Reshaping a nanobody against a thioredoxin-like protein

The target was a thioredoxin-like fold domain-containing protein from Bacteroidales.

Target sequence: MEIIVLGTGCPNCKTTYDRVAKVMADTNSTATLKKEEDILEIVKYNIMSLPAVVVDGEVKIKGYVPTEEEIKQVIN

Starting nanobody, numbered sequentially along the chain: EVQLVESGGGLVQPGRSLTLSCAASGFPVSTWVTGWYRQAPGKQRELVAAIRSRRTIYADSVKGRFTISRDNAKNSIYLQMNSLRPEDTALYYCAAFSQTYDRFYWGQGTQVTVSS

This is the structural model for those sequences.
């Protein structure tokens, strides 16, 4: 499982990344967590709002900072 | 104030060409990420092409047929559309991305219709 947080380093994008990392730690996940900050790579996902969370190449959350509960639902 | 104004849309026959223009104000096209998106009826808005500095990207469906370019002196971006097909019919939007606010700015769109 590969999880990518899309965002260009804004506070919401950092919060999203940190929250995903926290949920992964809380659930003992073995998934890989990455971030993508290059906007030309980000737009290839055909999204129009940030931050976004991608799980195994599929956009699961876009345009807001997800709650821990929402993150648990998309990474299980 | 960021503004994007598209022009150049119209009705054309398959196989023909069309050039879209986008006049930008409130930011320099030379340093921002800008691009073109399109939305056909009943479909999601999709990326067509984007440009930042010397880097360009294209959707697979338009690669080899469409070319994005910019004119820094006129603060404008363009989309040259060649070998147009009926499936290229859509409302075409100029877009710009602000890294400061993690936000897209949009024009009002210009209609391109490819039909016999």
């Amino acid at each position: 499982m590969e999880i990518i947080v899309l965002g260009t380093g804004c506070p919401n994008c950092k919060t999203t990344y940190d929250r995903v990392a926290k949920v992964m730690a809380d659930t003992n996940s073995t998934a890989t967590l990455k971030k993508e900050e290059d906007i030309l790579e980000i737009v290839k996902y055909n999204i129009m709002s940030l931050p976004a969370v991608v799980v195994d190449g599929e956009v699961k959350i876009k345009g807001y900072v997800p709650t821990e509960e929402e993150i648990k639902q998309v990474i299980n | 104030e960021v503004q994007l104004v598209e022009s150049g849309g119209g009705l054309v026959q398959p196989g023909r060409s069309l050039t879209l223009s986008c006049a930008a104000s409130g930011f320099p096209v030379s340093t921002w990420v800008t691009g073109w998106y399109r939305q056909a009826p009943g479909k999601q808005r999709e990326l067509v092409a984007a440009i930042r500095s010397r880097r360009t990207i294209y959707a697979d469906s338009v690669k080899g047929r469409f070319t994005i370019s910019r004119d820094n002196a006129k603060n404008s971006i363009y989309l040259q559309m060649n070998s147009l097909r009926p499936e290229d019919t859509a409302l075409y939007y100029c877009a710009a991305f602000s890294q400061t606010y993690d936000r897209f700015y949009w024009g009002q769109g210009t209609q391109v219709t490819v039909s016999s």

All structures and changes in binding described here were predicted by computation, not measured.

The first variant was I51F/R55S/D102V. In the binder's CDR2 loop, Ile51 grazed target Leu40, while Arg55 leaned on it and formed salt bridges with Asp38 and Glu41. In CDR3, Asp102 hydrogen-bonded to target Thr8 and touched Cys10 and Leu50. The best guess was that these replacements weakened binding. No reliable pose emerged, but serine cannot form those salt bridges, nor valine a side-chain hydrogen bond, so lost polar contacts may have mattered.

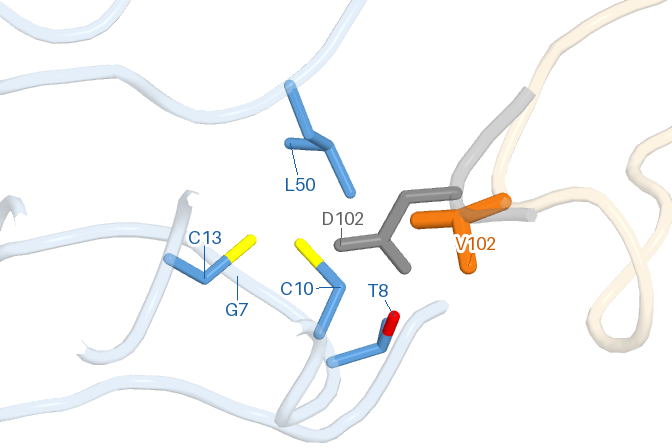
D102V, with the old side chain in gray, the new one in orange and target residues, including Thr8, Cys10 and Leu50, in blue. Each close-up shows one of several predicted models, with close polar atoms joined by dashes; only those that persist from model to model count as bonds in the text.

I51M/R52P/F97R changed Ile51, its neighbor Arg52, which rested on target Leu40, and Phe97 in CDR3, which spanned target Thr8, Ile39 and Leu50. It seemed to diminish predicted affinity sharply, and the complex could not be modelled with confidence. Proline may have distorted CDR2, or arginine may have suited the largely nonpolar patch poorly.

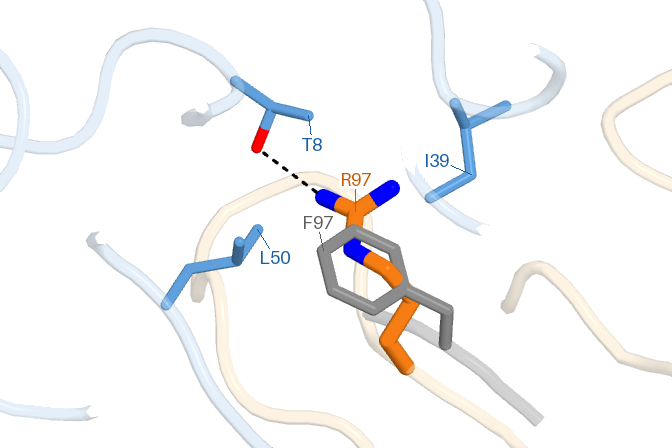
F97R beside target Thr8, Ile39 and Leu50.

R55I/F97L put aliphatic side chains in place of the salt-bridging arginine and the ring against target Ile39. Carrying both, the binder was expected to attach less firmly. Its placement was uncertain, and neither replacement could be blamed alone.

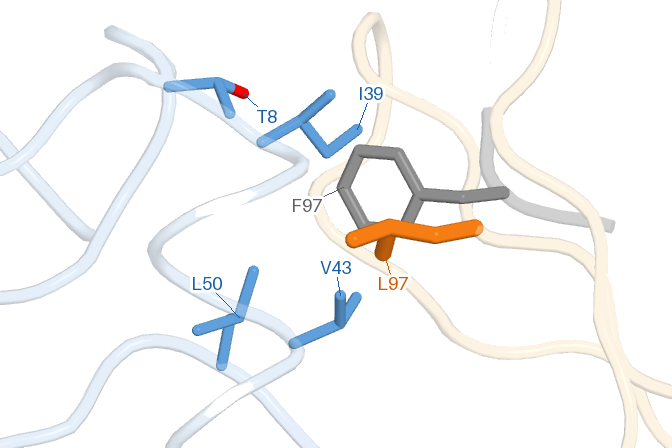
F97L among target Thr8, Ile39, Val43 and Leu50.

A50R/R55S/F97S altered the same two positions along with Ala50, which brushed target Leu40 and Val43. The predicted interface was much less stable, with no dependable geometry. A bulky arginine may have crowded the target's helix, while the serines offered little to replace the larger side chains.

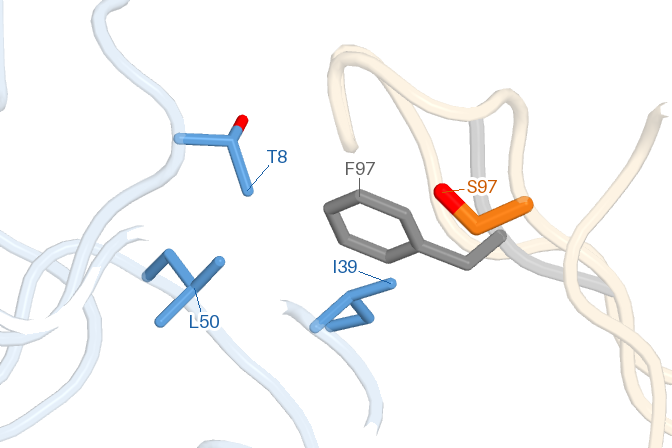
F97S, laid onto the earlier design's pose, near target Thr8, Ile39 and Leu50.

A50V/R55N revisited the alanine near target Val43 and the arginine paired with Asp38 and Glu41. This variant probably bound about as strongly in the prediction, so the starting design remained the incumbent. Val50 still made only glancing contact, Asn55 kept only Leu40, and binder Leu47 lost target Val43. Binder Arg52 picked up a salt bridge to Asp38, which may have compensated.

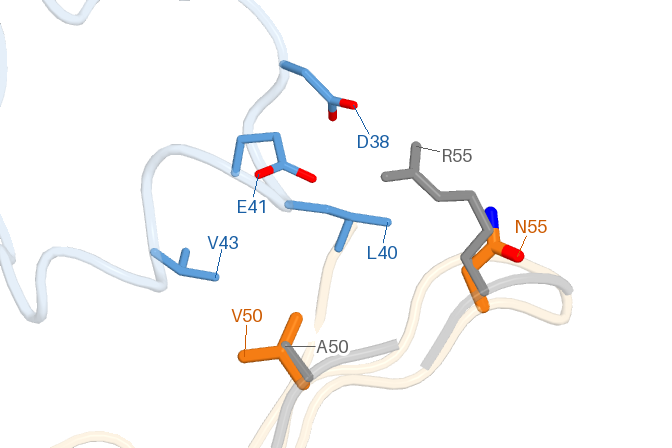
R55N and A50V facing target Asp38, Leu40, Glu41 and Val43.

Consider F97V/D102E, which replaced two residues that both touched target Thr8 and Leu50. It tended to leave computed binding alone. Val97 reached only Ile39, but the longer Glu102 hydrogen-bonded to both the side chain and backbone of Thr8. Binder Gln99 gained hydrogen bonds to target Thr8 and Glu37, while Arg52 slipped off target Leu40. Gains and losses apparently cancelled.

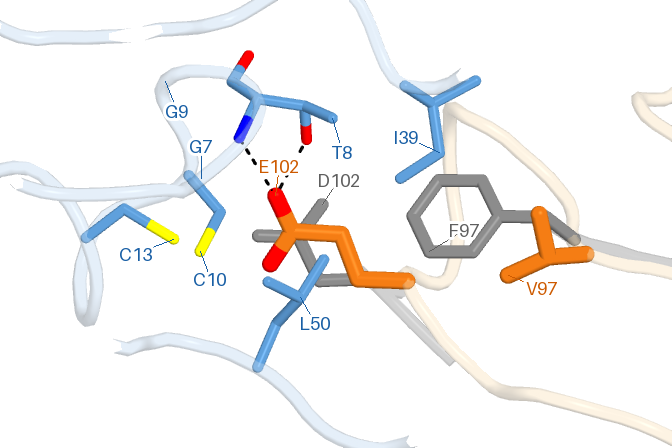
D102E and F97V with target Thr8, Cys10, Ile39 and Leu50.

F97E/Q99L/D102E changed that pair again, plus Gln99, which only skimmed target Thr8 in the incumbent. It seemed to leave predicted affinity intact. Glu97 hardly reached target Ile39 and Glu102 found no lasting partner, while binder Arg45 and Phe104 lost target Met48 and Val43, respectively. Other contacts perhaps made up for this: Leu99 and Tyr101 settled on target Ile39, and Tyr101 also met Ile42 and hydrogen-bonded to the Ile47 backbone.

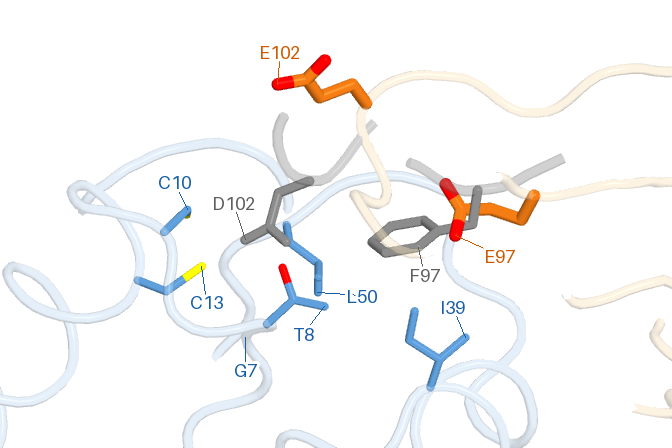
F97E and D102E near target Thr8, Cys10, Ile39 and Leu50.

I51V/R52N/R55N shortened three CDR2 residues around target Leu40, including both arginines. The binder was expected to attach with about equal firmness. Asn52 lay against Leu40, with Val51 and Asn55 just skirting it. The salt bridges were gone, suggesting that they were dispensable, at least with asparagine at 55.

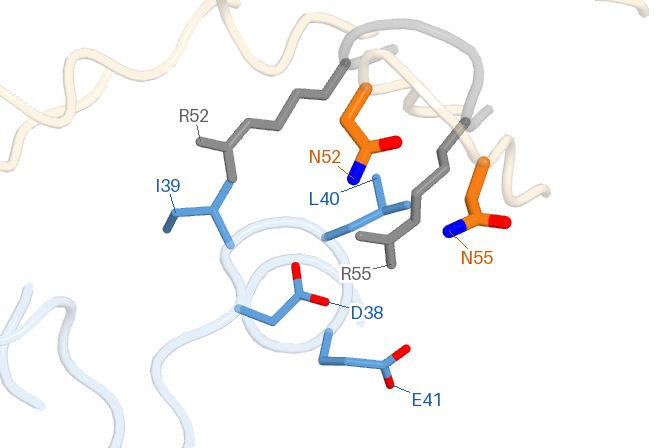
R55N and R52N alongside target Asp38, Leu40 and Glu41.

R52Y/Q99L replaced an arginine on target Leu40 and the glutamine at the edge of Thr8. The modelled interface was plausibly as stable as before. Tyr52 covered both Ile39 and Leu40, and Leu99 pressed against Thr8, but the extra packing brought no evident benefit.

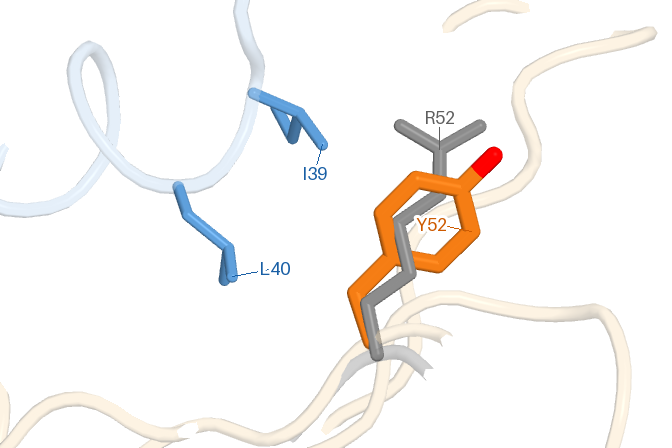
R52Y next to target Ile39 and Leu40.

R55Y/Q99L/D102I put more hydrophobic residues in place of the salt-bridging arginine and two polar neighbors of target Thr8. The variant was predicted to bind less strongly and gave no trustworthy pose. Since Q99L had been tolerated twice, suspicion fell on tyrosine at 55 or the loss of a hydrogen-bonding side chain at 102.

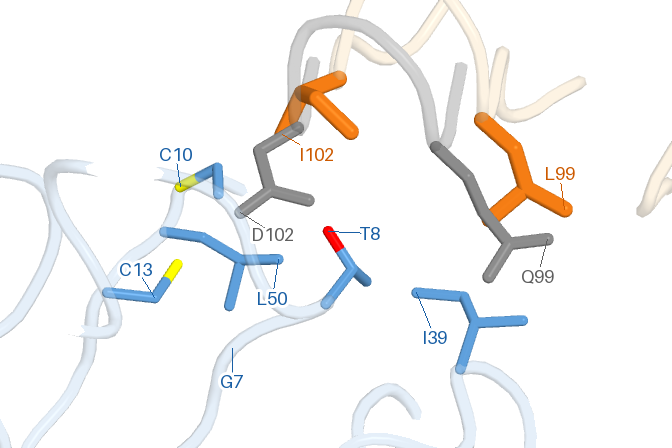
D102I and Q99L around target Thr8, Cys10, Ile39 and Leu50.

Next came V33A/F97V/D102Q, which trimmed two residues touching target Ile39, Val33 in CDR1 and Phe97, and replaced the aspartate bonded to Thr8. It improved computed binding and became the incumbent. Ala33 and Val97 both held on to Ile39. Gln102 hydrogen-bonded to the side chain and backbone of Thr8 and nestled against Thr8, Cys10 and Leu50, while binder Gln99 also closed in on Thr8. Given the unchanged outcome of F97V/D102E, the gain may have come from Ala33, from removing the charge at 102, or from both.

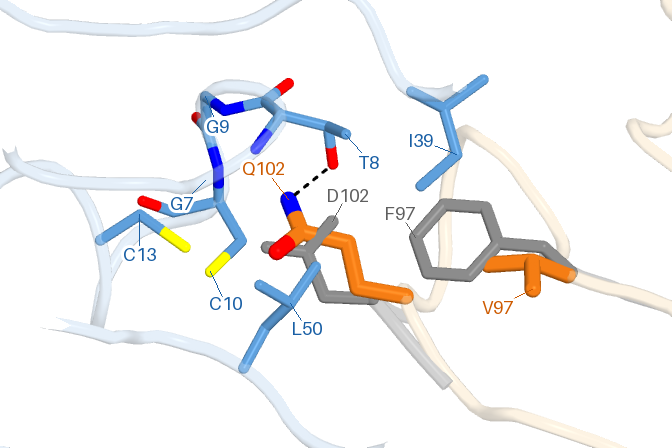
D102Q and F97V beside target Thr8, Cys10, Ile39 and Leu50.

Q99S/F104Y was built on this new incumbent, where Gln99 lay against target Thr8 and bonded to it through its own backbone, and Phe104 contacted target Val43, Met48 and Ser49. The prediction was weaker binding, with no convincing pose. The added hydroxyl may have fitted poorly in a mostly hydrophobic site, or serine may have been too short to cover Thr8.

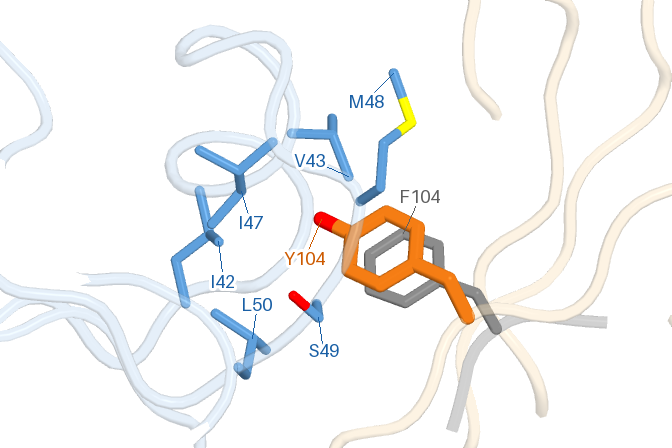
F104Y among target Val43, Met48 and Ser49.

Q102L/F104N exchanged the glutamine bonded to target Thr8 and the ring on Val43 and Met48. It seemed to diminish predicted affinity greatly. No reliable structure was available to show why, but the pair put a nonpolar group where hydrogen bonds had been and a small polar one on a greasy surface. Either could have been costly.

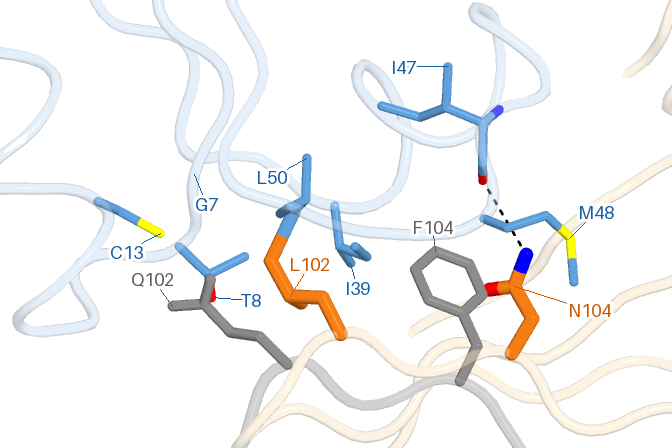
Q102L and F104N with target Thr8, Met48 and Leu50.

V97I/Q102H enlarged the valine on target Ile39 and swapped the glutamine at Thr8 for a polar ring. The binder was expected to attach more firmly, and both replacements were carried forward. Ile97 still touched only Ile39. His102 kept a hydrogen bond to Thr8 and contact with Thr8 and Cys10, but gave up the backbone bond and Leu50. The contacts alone did not explain the gain, though a snugger fit at either position was possible.

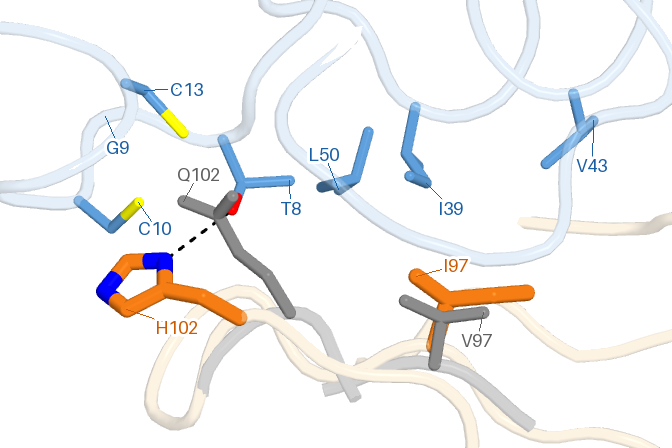
Q102H and V97I near target Thr8, Cys10 and Ile39.

I57V/I97F shortened a CDR2 residue lying across target Leu40 and Lys44 and returned phenylalanine to the position against Ile39. The modelled interface was plausibly more stable, making this the incumbent. Val57 retained only Lys44, whereas Phe97 again spanned Thr8, Ile39 and Leu50. Binder Gln99 traded its packing against Thr8 for a hydrogen bond to that residue's backbone. The ring's wider reach was a likely contributor, although neither replacement was tested alone.

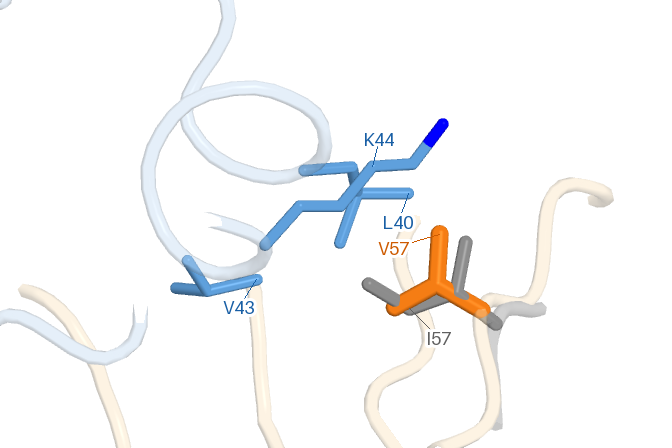
I57V facing target Leu40, Val43 and Lys44.

I51Q/R52K changed the isoleucine that grazed target Leu40 and the arginine resting on it. The variant was predicted to bind about as strongly, and the incumbent stayed. Gln51 and Lys52 met Leu40 much as their predecessors had. Binder His102 added a hydrogen bond to the target's Thr8 backbone and a contact with Gly9, to no apparent advantage.

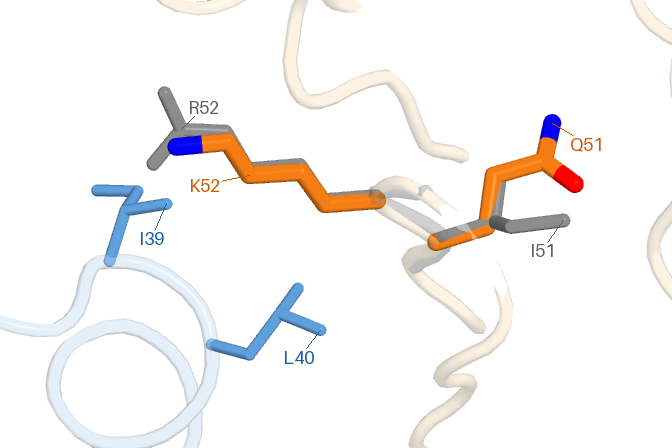
R52K and I51Q beside target Ile39 and Leu40.

The best design overall was therefore V33A/I57V/D102H, with position 97 back at its original phenylalanine. It was predicted to bind far better than the start, though confidence in its modelled interface was only moderate.

Final sequence: EVQLVESGGGLVQPGRSLTLSCAASGFPVSTWATGWYRQAPGKQRELVAAIRSRRTVYADSVKGRFTISRDNAKNSIYLQMNSLRPEDTALYYCAAFSQTYHRFYWGQGTQVTVSS

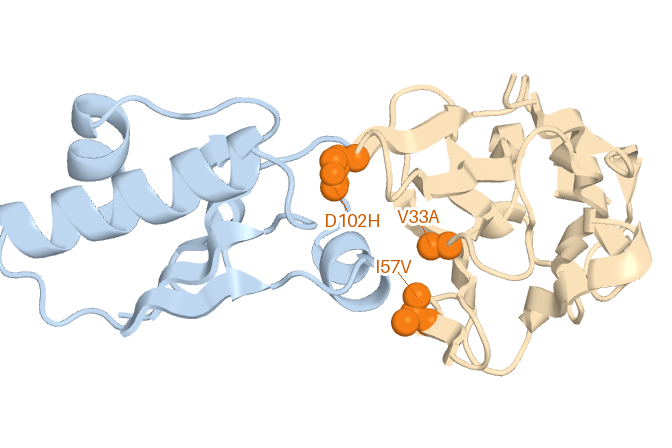
The whole final complex, with the target in pale blue, the binder in pale orange and the side chains that differ from the start as orange spheres.

Taken together, the predictions favored a binder that covered the target's hydrophobic helix face and adjoining loop while offering polar partners to Thr8. Binder Phe97 spanned target Thr8, Ile39 and Leu50, with a small Ala33 also on Ile39. Phe104 covered target Val43 and Met48, supported by framework Leu47 on the former and Arg45 and Trp106 on the latter. At binder position 102, the favored designs had a side chain able to hydrogen-bond without a negative charge, glutamine or histidine. In CDR2, valine sufficed at 57 against target Lys44, position 52 accepted asparagine, tyrosine or lysine against Leu40, and the salt-bridging Arg55 could give way to asparagine.

The predictions disfavored every variant with an aliphatic residue at 102, a replacement for Phe104, or serine, isoleucine or tyrosine at 55. Arginine at 50, proline at 52 and arginine or serine at 97 all appeared in large losses. Position 97 resisted a simple rule, however, since valine, isoleucine and even glutamate were tolerated while the leucine variant lost ground. Every variant combined replacements, so these cautions apply most securely to the combinations tried.